An antibody approaching this site on a DUF488 family protein from a Chloroflexota bacterium has two kinds of chemistry to satisfy. Aromatic and aliphatic side chains offer greasy surface to cover, while nearby acids and amides need polar partners if they are to give up their water.

Target sequence: MKLTVSNLLEIPDIASLRVLVARKWPGLRAKEEVDQWDPDLAASAELSHLLTSKRISESKFVEQYRKELESNYSLVPWLAAIANNSGLTLVFDPSDPTTEVCVKILAEQVSVSSS

Starting antibody Fv: VH: DVQLQESGPSLVKPSQTLSLTCSVTGDTKGAPFWSWIRKFPGNRLEYMGFVYSRGFADYNPSLKSRISITRDTSKNQYYLDLNSVTTEDTATYYCANLSKGYWGQGTLVTVSA VL: DIVLTQSPATLSVTPGNSVSLSCRASQSISRKLHWYQQKSHESPRLLIKYASELVSGIPSRFSGSGSGTDFTLSINSVETEDFGMYFCQQVVSANLTFGGGTKLEIK

This is the structural model for those sequences.
């Protein structure tokens, strides 16, 4: 399995599928830096709003995001298949710090799914 | 709302390649995984595989030697090619986005001499 | 491969009565099991995800339970539009598999 996490601004030159995990498209530069934008892998709009408005803690955000991932249909096993076949880079948008938390948790889930 | 429609031949001869097209209309943002599933006579369902991005797909191991699933994002179309068919490939073929619950109507393909 | 065994193969019921459909997995799949309905001449429709989560728009007479290897789809007070095929599906591995189905028919 080849699975990496990268900052949208610092994506390494590697032969893998680059997937942006963010609910909002971050603008013009992203088109050339990623192969796929997948907003459904990011935290829901409601959950993200709760964190950015400071109505929940980061630890509570992580707990709720893990539940959201467990409720998503089959996405994690399919990402694991891609990581095993071609390699997968999960990309976060540094201008939205919720996305870095999301990709780290998602990478954990993908790694476990492959076992 | 997203709509899927399968198209292609309804009759294919043994040893030929079965080729189907899935045409997709509507907003597909956030729905990057597209699959093919088939239903045999007798109501057995078989997952065939998915395509995620151009050149990135994964297949049912039982079909891997003779299947290809591809996409053309400019046409919003997804393709199934199944090589070297036999009469046991007679089935109704569905394209689907399983994570969103979108299914096409299905197309019956008969493999017969 | 994860094998899903559905029973019974056919279940006859009078409308208004309640039924339960069984799906058994060949190994523990936690709660990573979905239920589909397929009526004649229609494509499959997702009813229940993750063993017990009712999909938006599905009538509340449908419910799911179970974890591990044994799963049940329950239909409380069957209606005439409920007759058709029911399939379970595991979502643990990338190679998805379906059960053989249960046909729900009028008694």
């Amino acid at each position: 399995m080849k699975l990496t996490v990268s900052n949208l601004l610092e994506i390494p030159d590697i032969a893998s599928l680059r997937v942006l995990v963010a609910r909002k498209w971050p603008g013009l530069r992203a088109k050339e830096e990623v192969d796929q934008w997948d907003p459904d892998l990011a935290a829901s709009a409601e959950l993200s709003h709760l964190l950015t408005s400071k109505r929940i803690s980061e630890s509570k955000f992580v707990e709720q995001y893990r539940k959201e991932l467990e409720s998503n249909y089959s996405l994690v096993p399919w990402l694991a298949a891609i990581a095993n076949n071609s390699g997968l880079t999960l990309v976060f948008d540094p201008s939205d710090p919720t996305t870095e938390v999301c990709v780290k948790i998602l990478a954990e889930q993908v790694s476990v799914s492959s076992s | 709302d997203v709509q899927l429609q399968e198209s292609g031949p309804s009759l294919v001869k043994p040893s030929q390649t079965l080729s189907l097209t899935c045409s997709v209309t509507g907003d597909t943002k956030g729905a990057p995984f597209w699959s093919w599933i088939r239903k045999f006579p007798g109501n057995r369902l078989e997952y065939m595989g998915f395509v995620y991005s151009r050149g990135f797909a994964d297949y049912n191991p039982s079909l891997k030697s003779r299947i290809s699933i591809t996409r053309d994002t400019s046409k919003n179309q997804y393709y199934l090619d199944l090589n070297s068919v036999t009469t046991e490939d007679t089935a109704t073929y569905y394209c689907a986005n399983l994570s969103k619950g979108y299914w096409g109507q299905g197309t019956l393909v008969t493999v017969s001499a | 491969d994860i094998v899903l065994t559905q029973s019974p193969a056919t279940l006859s019921v009078t409308p208004g009565n309640s039924v339960s459909l069984s799906c058994r997995a060949s190994q523990s799949i936690s709660r990573k099991l979905h239920w589909y309905q397929q009526k004649s001449h229609e494509s499959p429709r997702l009813l229940i995800k993750y063993a017990s989560e009712l999909v938006s728009g599905i009538p509340s007479r449908f419910s799911g339970s179970g974890s591990g290897t044994d799963f049940t789809l329950s239909i409380n007070s069957v209606e005439t539009e409920d007759f058709g095929m029911y399939f379970c599906q595991q979502v643990v591995s990338a190679n998805l598999t379906f059960g053989g189905g249960t046909k729900l028919e009028i008694k």

A model computes every structure here and estimates each mutation's effect from the interface; nothing is measured. Numbering runs sequentially along each chain. H: and L: mark the antibody's heavy and light chains, and unprefixed residues belong to the target. Each variant is built from, and compared with, the best design so far.

Problem: L:S93, in CDR-L3, only grazes P77. Would L:S93R bind better or worse?

Solution: Neither; predicted binding is about the same. Arginine also just brushes P77, suggesting that this position is peripheral.

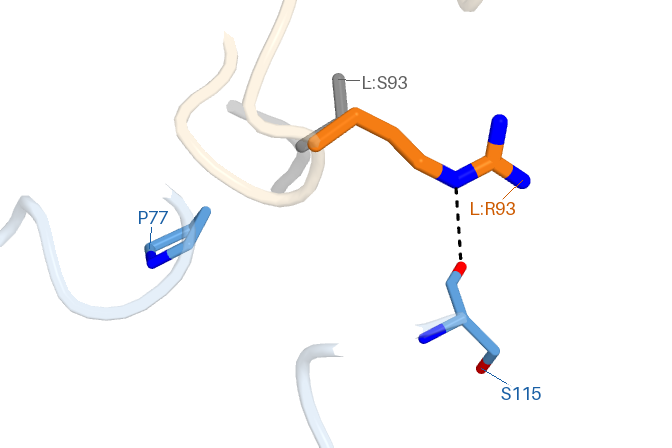
L:S93R near P77 and S115, with the old side chain gray, the new one orange and target residues blue. Here and below, any dashes link polar atoms that lie close in one sampled model; the description keeps to bonds found in a majority of the models.

Problem: H:S35 skims W78. H:Y52 contacts L17, V19, Q36 and I82 and hydrogen-bonds to D38. H:D58 touches A81 and bonds to N85, while L:Y50 lines E70 through Y73. Does H:S35L + H:Y52F + H:D58F + L:Y50W undermine the design?

Solution: Yes, predicted binding falls sharply, and the model finds no convincing placement. Trading hydrogen bonds for greasy bulk may be responsible, but no single mutation can be blamed.

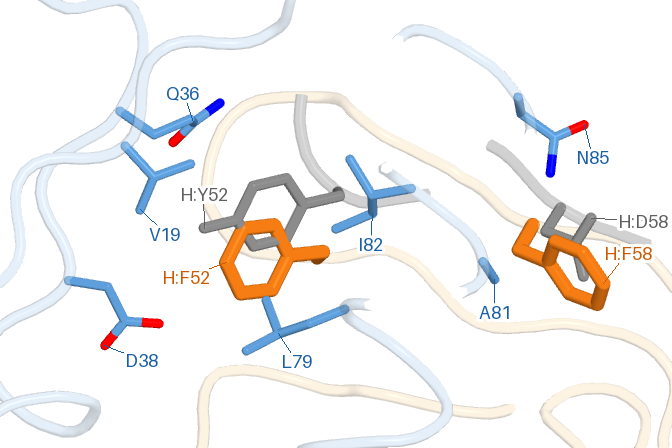
H:Y52F and H:D58F with V19, Q36, D38, I82 and N85.

Problem: L:V91 rests against Y73. Does L:V91S enhance binding?

Solution: Yes, in the prediction, and it is carried forward. Serine still touches Y73, which gains L:L46 as a neighbor and loses H:L98, while L:K49 bonds to the S71 backbone. The smaller side chain may let the target's loop settle differently.

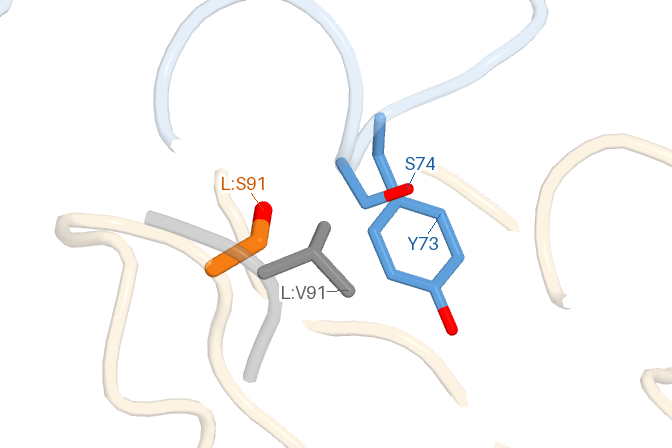
L:V91S beside Y73 and S74.

Problem: H:F50, in CDR-H2, lies against W78, A81 and I82. What happens to affinity with H:F50I?

Solution: Predicted affinity plunges, leaving no reliable pose. Isoleucine is hydrophobic too, so this helical patch probably needs the ring's breadth and flatness.

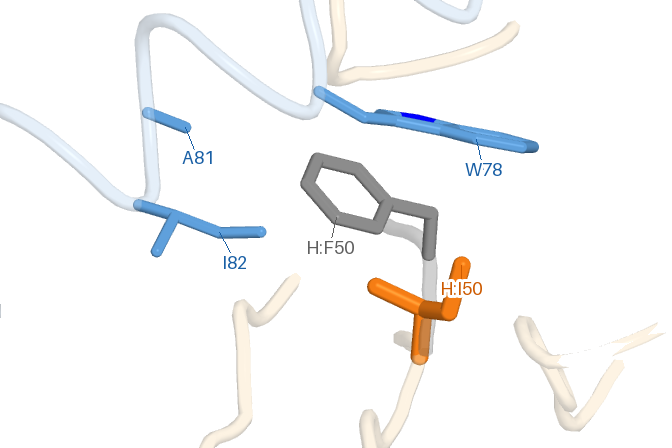
H:F50I with W78, A81 and I82.

Problem: H:G30 hovers near D38, P39 and D40, and H:F33 covers L75, W78, L79 and I82. L:Y50 contacts E70 and Y73, and L:S93 grazes P77. Does H:G30K + H:F33L + L:Y50G + L:S93E weaken binding?

Solution: Yes, the model expects it to. H:K30 reaches W37 and P39, but H:L33 keeps only W78, L:G50 scarcely meets S71, and L:E93 stays peripheral. Lost aromatic packing is a plausible cause, though the effects are entangled.

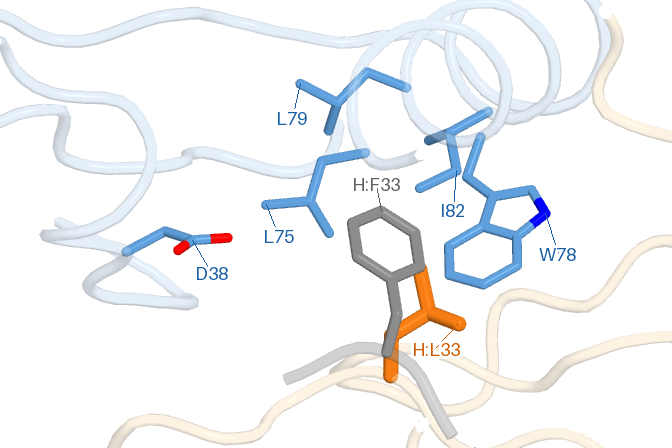
H:F33L with L75, W78, L79 and I82.

Problem: H:S53 touches Q36. Is H:S53L a better or worse binder?

Solution: Neither, by prediction. Leucine adds D38 contact, and the backbones of H:G30 and H:R54 bond to D40 and Q36. However, the salt bridge from H:K100 to D40 disappears, so gains and losses may cancel.

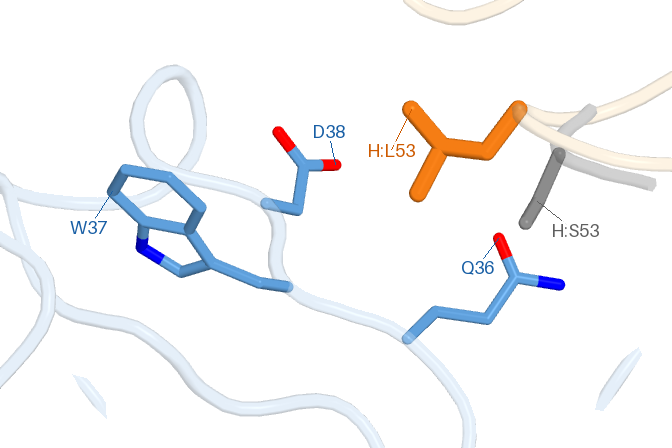
H:S53L near Q36, W37 and D38, with the old binder overlaid on the new pose.

Problem: H:P32, in CDR-H1, sits against D38. Does H:P32S undermine what already works?

Solution: No, it improves predicted binding and joins the best design so far. Serine hydrogen-bonds to D38, which proline cannot do. Satisfying that carboxylate apparently outweighs the loss of some H:F50 packing and the bond from H:D58 to N85.

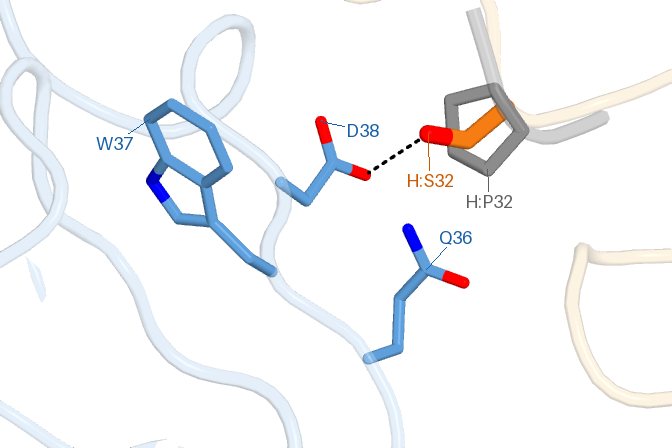
H:P32S beside Q36, W37 and D38.

Problem: H:R54 makes only glancing contact with D35 and Q36. Does H:R54S enhance binding?

Solution: No, computed binding is essentially unaltered. Serine touches L17 and bonds to Q36 through its backbone, without a clear payoff. The arginine seems dispensable.

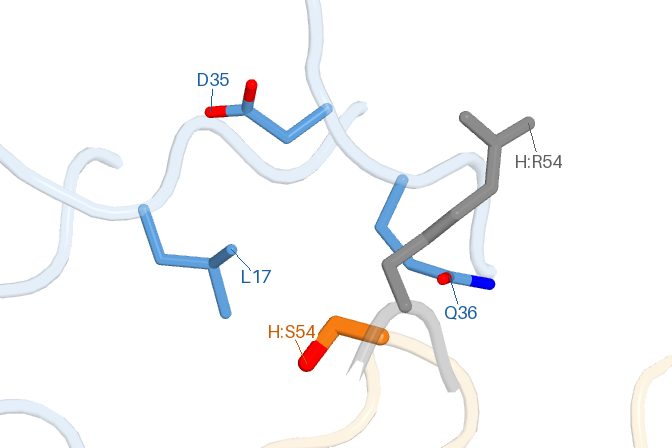
H:R54S with L17, D35 and Q36.

Problem: H:S32 donates a hydrogen bond to D38. How does affinity respond to H:S32H?

Solution: Predicted affinity falls. Histidine touches D38 but bonds to Q36 instead, while H:F33 loses I82 and H:L98 loses W78. A small donor probably serves the acid with less disturbance to its neighbors.

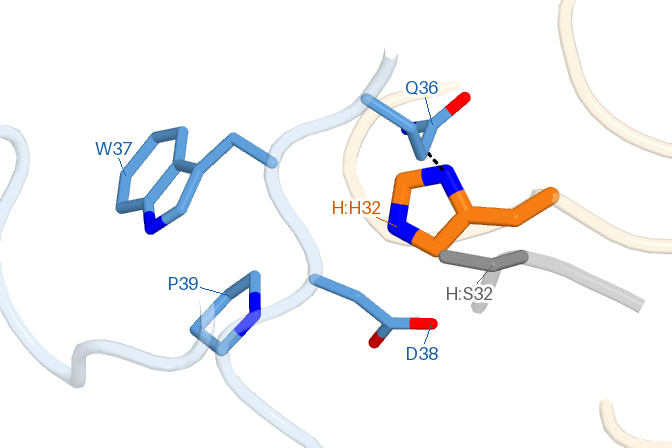
H:S32H with Q36, W37, D38 and P39.

Problem: H:A31 grazes D40, and H:S32 and H:Y52 both bond to D38. H:Y52 also contacts L17, V19, Q36 and I82, while H:F56 covers A81, I82, N85 and S86. Does H:A31E + H:S32K + H:Y52M + H:F56M weaken binding?

Solution: Yes, severely in the model, and the pose shifts. H:E31 finds no stable partner, H:K32 lands near the similarly charged R23, and both methionines move toward D38 and L41. Removing the rings and the D38 bonds together likely unseats the antibody.

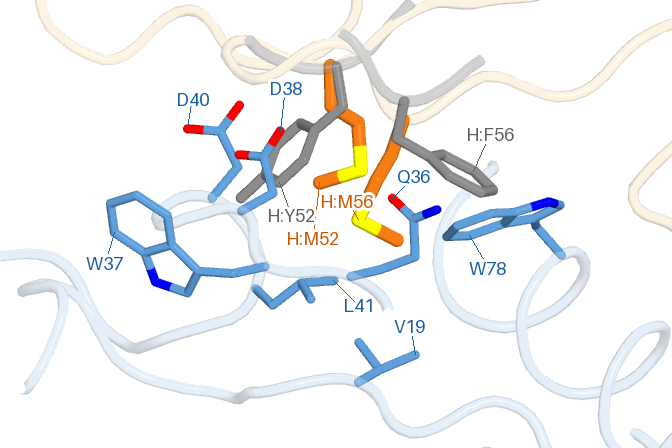
H:Y52M and H:F56M near Q36, D38, L41 and W78, with the old binder overlaid on the new pose.

Problem: In CDR-H3, H:S99 bonds to N72 and H:K100 pairs with D40. L:Y50 contacts E70 and Y73, and L:S91 touches Y73. Is H:S99I + H:K100R + L:Y50P + L:S91V better or worse?

Solution: Neither; it is predicted to bind about equally well. H:I99 meets D40 and W78, H:R100 preserves the salt bridge, L:P50 touches S71, and L:V91 keeps Y73 while adding a backbone bond to S74. These contacts may offset giving up L:Y50 and the earlier gain from L:S91.

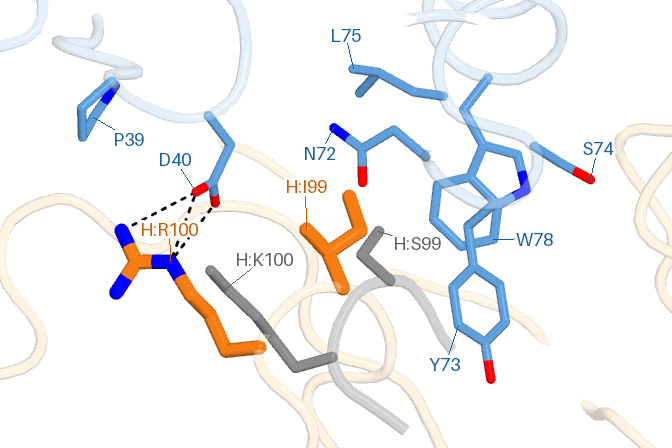
H:S99I and H:K100R with D40, N72, Y73 and W78.

Problem: H:F33 spans L75, W78, L79 and I82. Does H:F33W undermine the interface?

Solution: No, it keeps pace in the prediction. Tryptophan retains those contacts and adds a hydrogen bond to D38. Either ring seems adequate, perhaps because D38 already has donors.

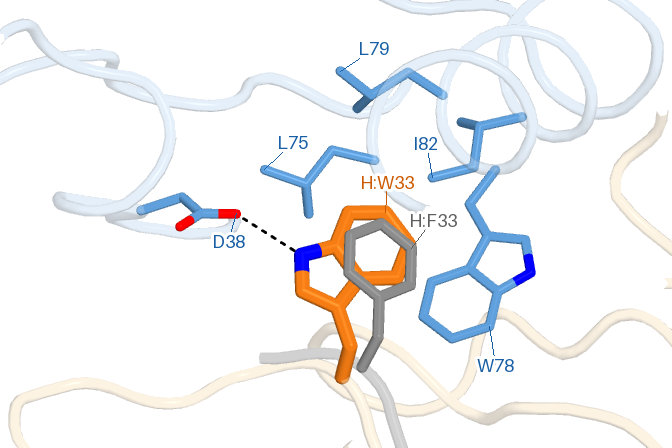
H:F33W with D38, L75, W78, L79 and I82.

Problem: H:Y52 lies against L17, V19, Q36 and I82 and bonds to D38. Does H:Y52W enhance binding?

Solution: No, it reduces predicted binding. Tryptophan keeps the D38 bond and extends to L41, L79 and L88, but H:F33 and H:F56 both lose I82. The larger ring may win its contacts at its neighbors' expense.

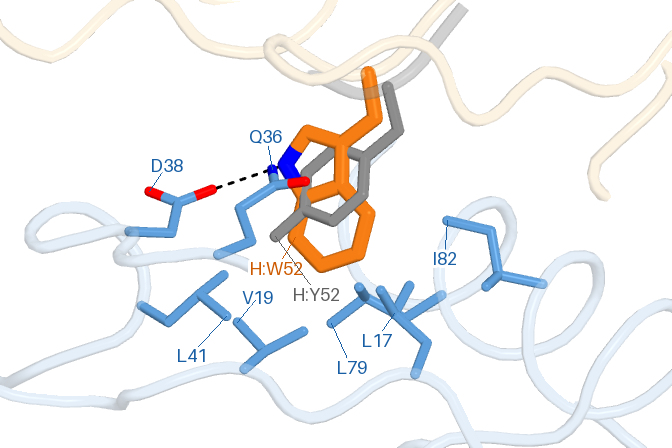
H:Y52W with L17, V19, D38, L41, L79 and I82.

Problem: H:K100 forms a salt bridge with D40. What does H:K100R alone do to affinity?

Solution: Predicted affinity holds steady. Arginine maintains the bridge and adds some packing against D40, so either cation appears to serve.

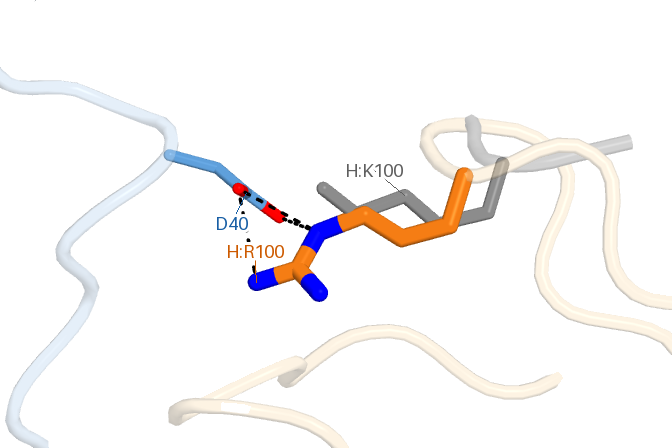
H:K100R beside D40.

Problem: Starting again from the lysine paired with D40, does H:K100Q weaken binding?

Solution: Yes, the model says it does. Neutral glutamine hardly reaches D40, and no new contact compensates. Together with the arginine result, this suggests that positive charge matters here.

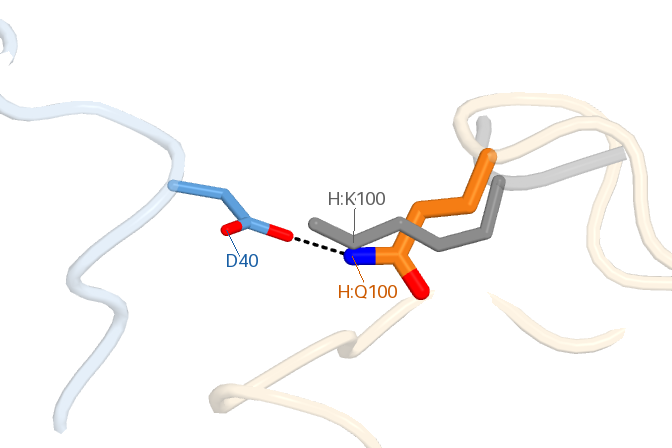
H:K100Q beside D40.

Problem: With H:S32 in place, H:S53 only skims Q36. Is H:S53L better or worse in this setting?

Solution: Again neither, as modelled. Leucine contacts Q36 and D38, and the H:K100 salt bridge is lost. New hydrogen bonds to D40 from H:S32 and the H:A31 backbone may make up for it.

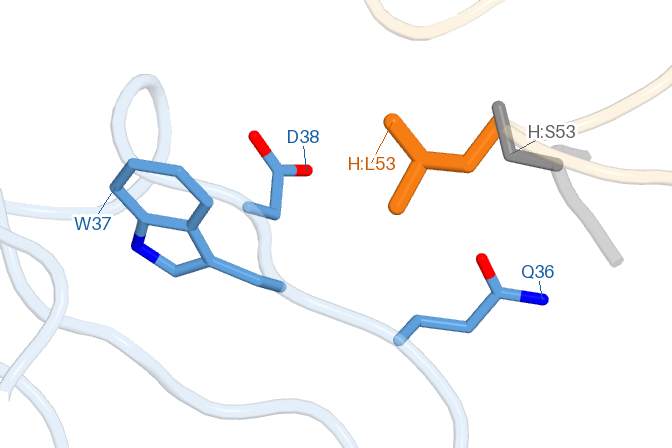
H:S53L with Q36, W37 and D38.

Problem: H:G30 and H:A31 lightly touch D40, with H:G30 also near D38 and P39. H:S53 and H:R54 graze Q36, and H:R54 also D35. Does H:G30N + H:A31L + H:S53N + H:R54S undermine the design?

Solution: No, it builds on it, and the predicted gain is kept. H:N30 rests on D40, while H:S54 contacts L17 and Q36 and makes a backbone bond to Q36. H:L31 has no lasting contact, and H:N53 still only grazes Q36. Since H:R54S alone made little difference, the contacts leave the source of the gain unclear.

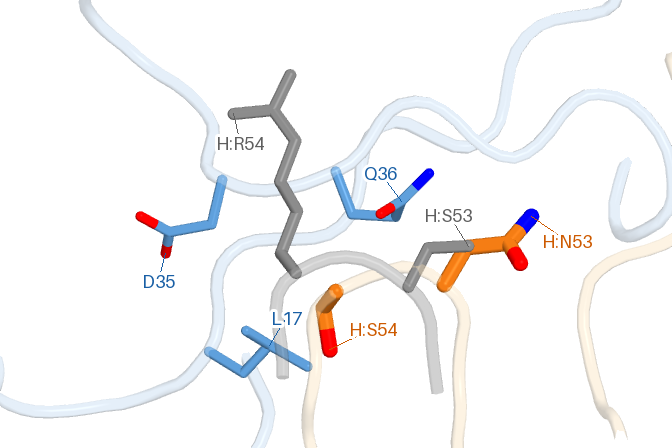
H:R54S and H:S53N with L17, D35 and Q36.

The best design overall carries H:G30N + H:A31L + H:P32S + H:S53N + H:R54S + L:V91S. It is predicted to bind far better than the start, with a confidently modelled interface.

Final sequence: VH: DVQLQESGPSLVKPSQTLSLTCSVTGDTKNLSFWSWIRKFPGNRLEYMGFVYNSGFADYNPSLKSRISITRDTSKNQYYLDLNSVTTEDTATYYCANLSKGYWGQGTLVTVSA VL: DIVLTQSPATLSVTPGNSVSLSCRASQSISRKLHWYQQKSHESPRLLIKYASELVSGIPSRFSGSGSGTDFTLSINSVETEDFGMYFCQQSVSANLTFGGGTKLEIK

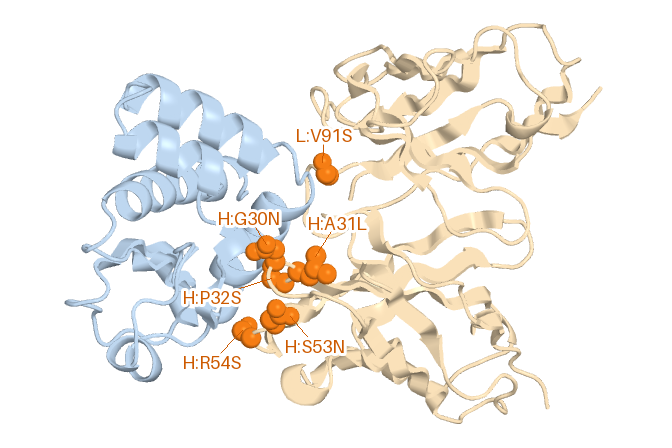
The final complex, with the target pale blue, the binder pale orange and side chains that differ from the start as orange spheres.

For this target, the predictions favor aromatic cover over the helical patch from L75 to I82: phenylalanine at H:50 and phenylalanine or tryptophan at H:33. Tyrosine at H:52 links that patch to D38, with H:F56 alongside on I82. On the light chain, Y73 takes hydrogen bonds from L:Y36 and L:Q89, and serine beats valine at L:91 when changed alone.

The target's acids prefer a small hydrogen-bond donor at H:32 for D38, and lysine or arginine at H:100 for D40. L:93, H:53 and H:54 look more tolerant. The predictions argue against isoleucine at H:50, extra bulk at H:32 or H:52, neutralizing H:100, and replacing several heavy-chain rings or polar contacts with greasy substitutes at once. Added contacts alone do not guarantee better predicted binding.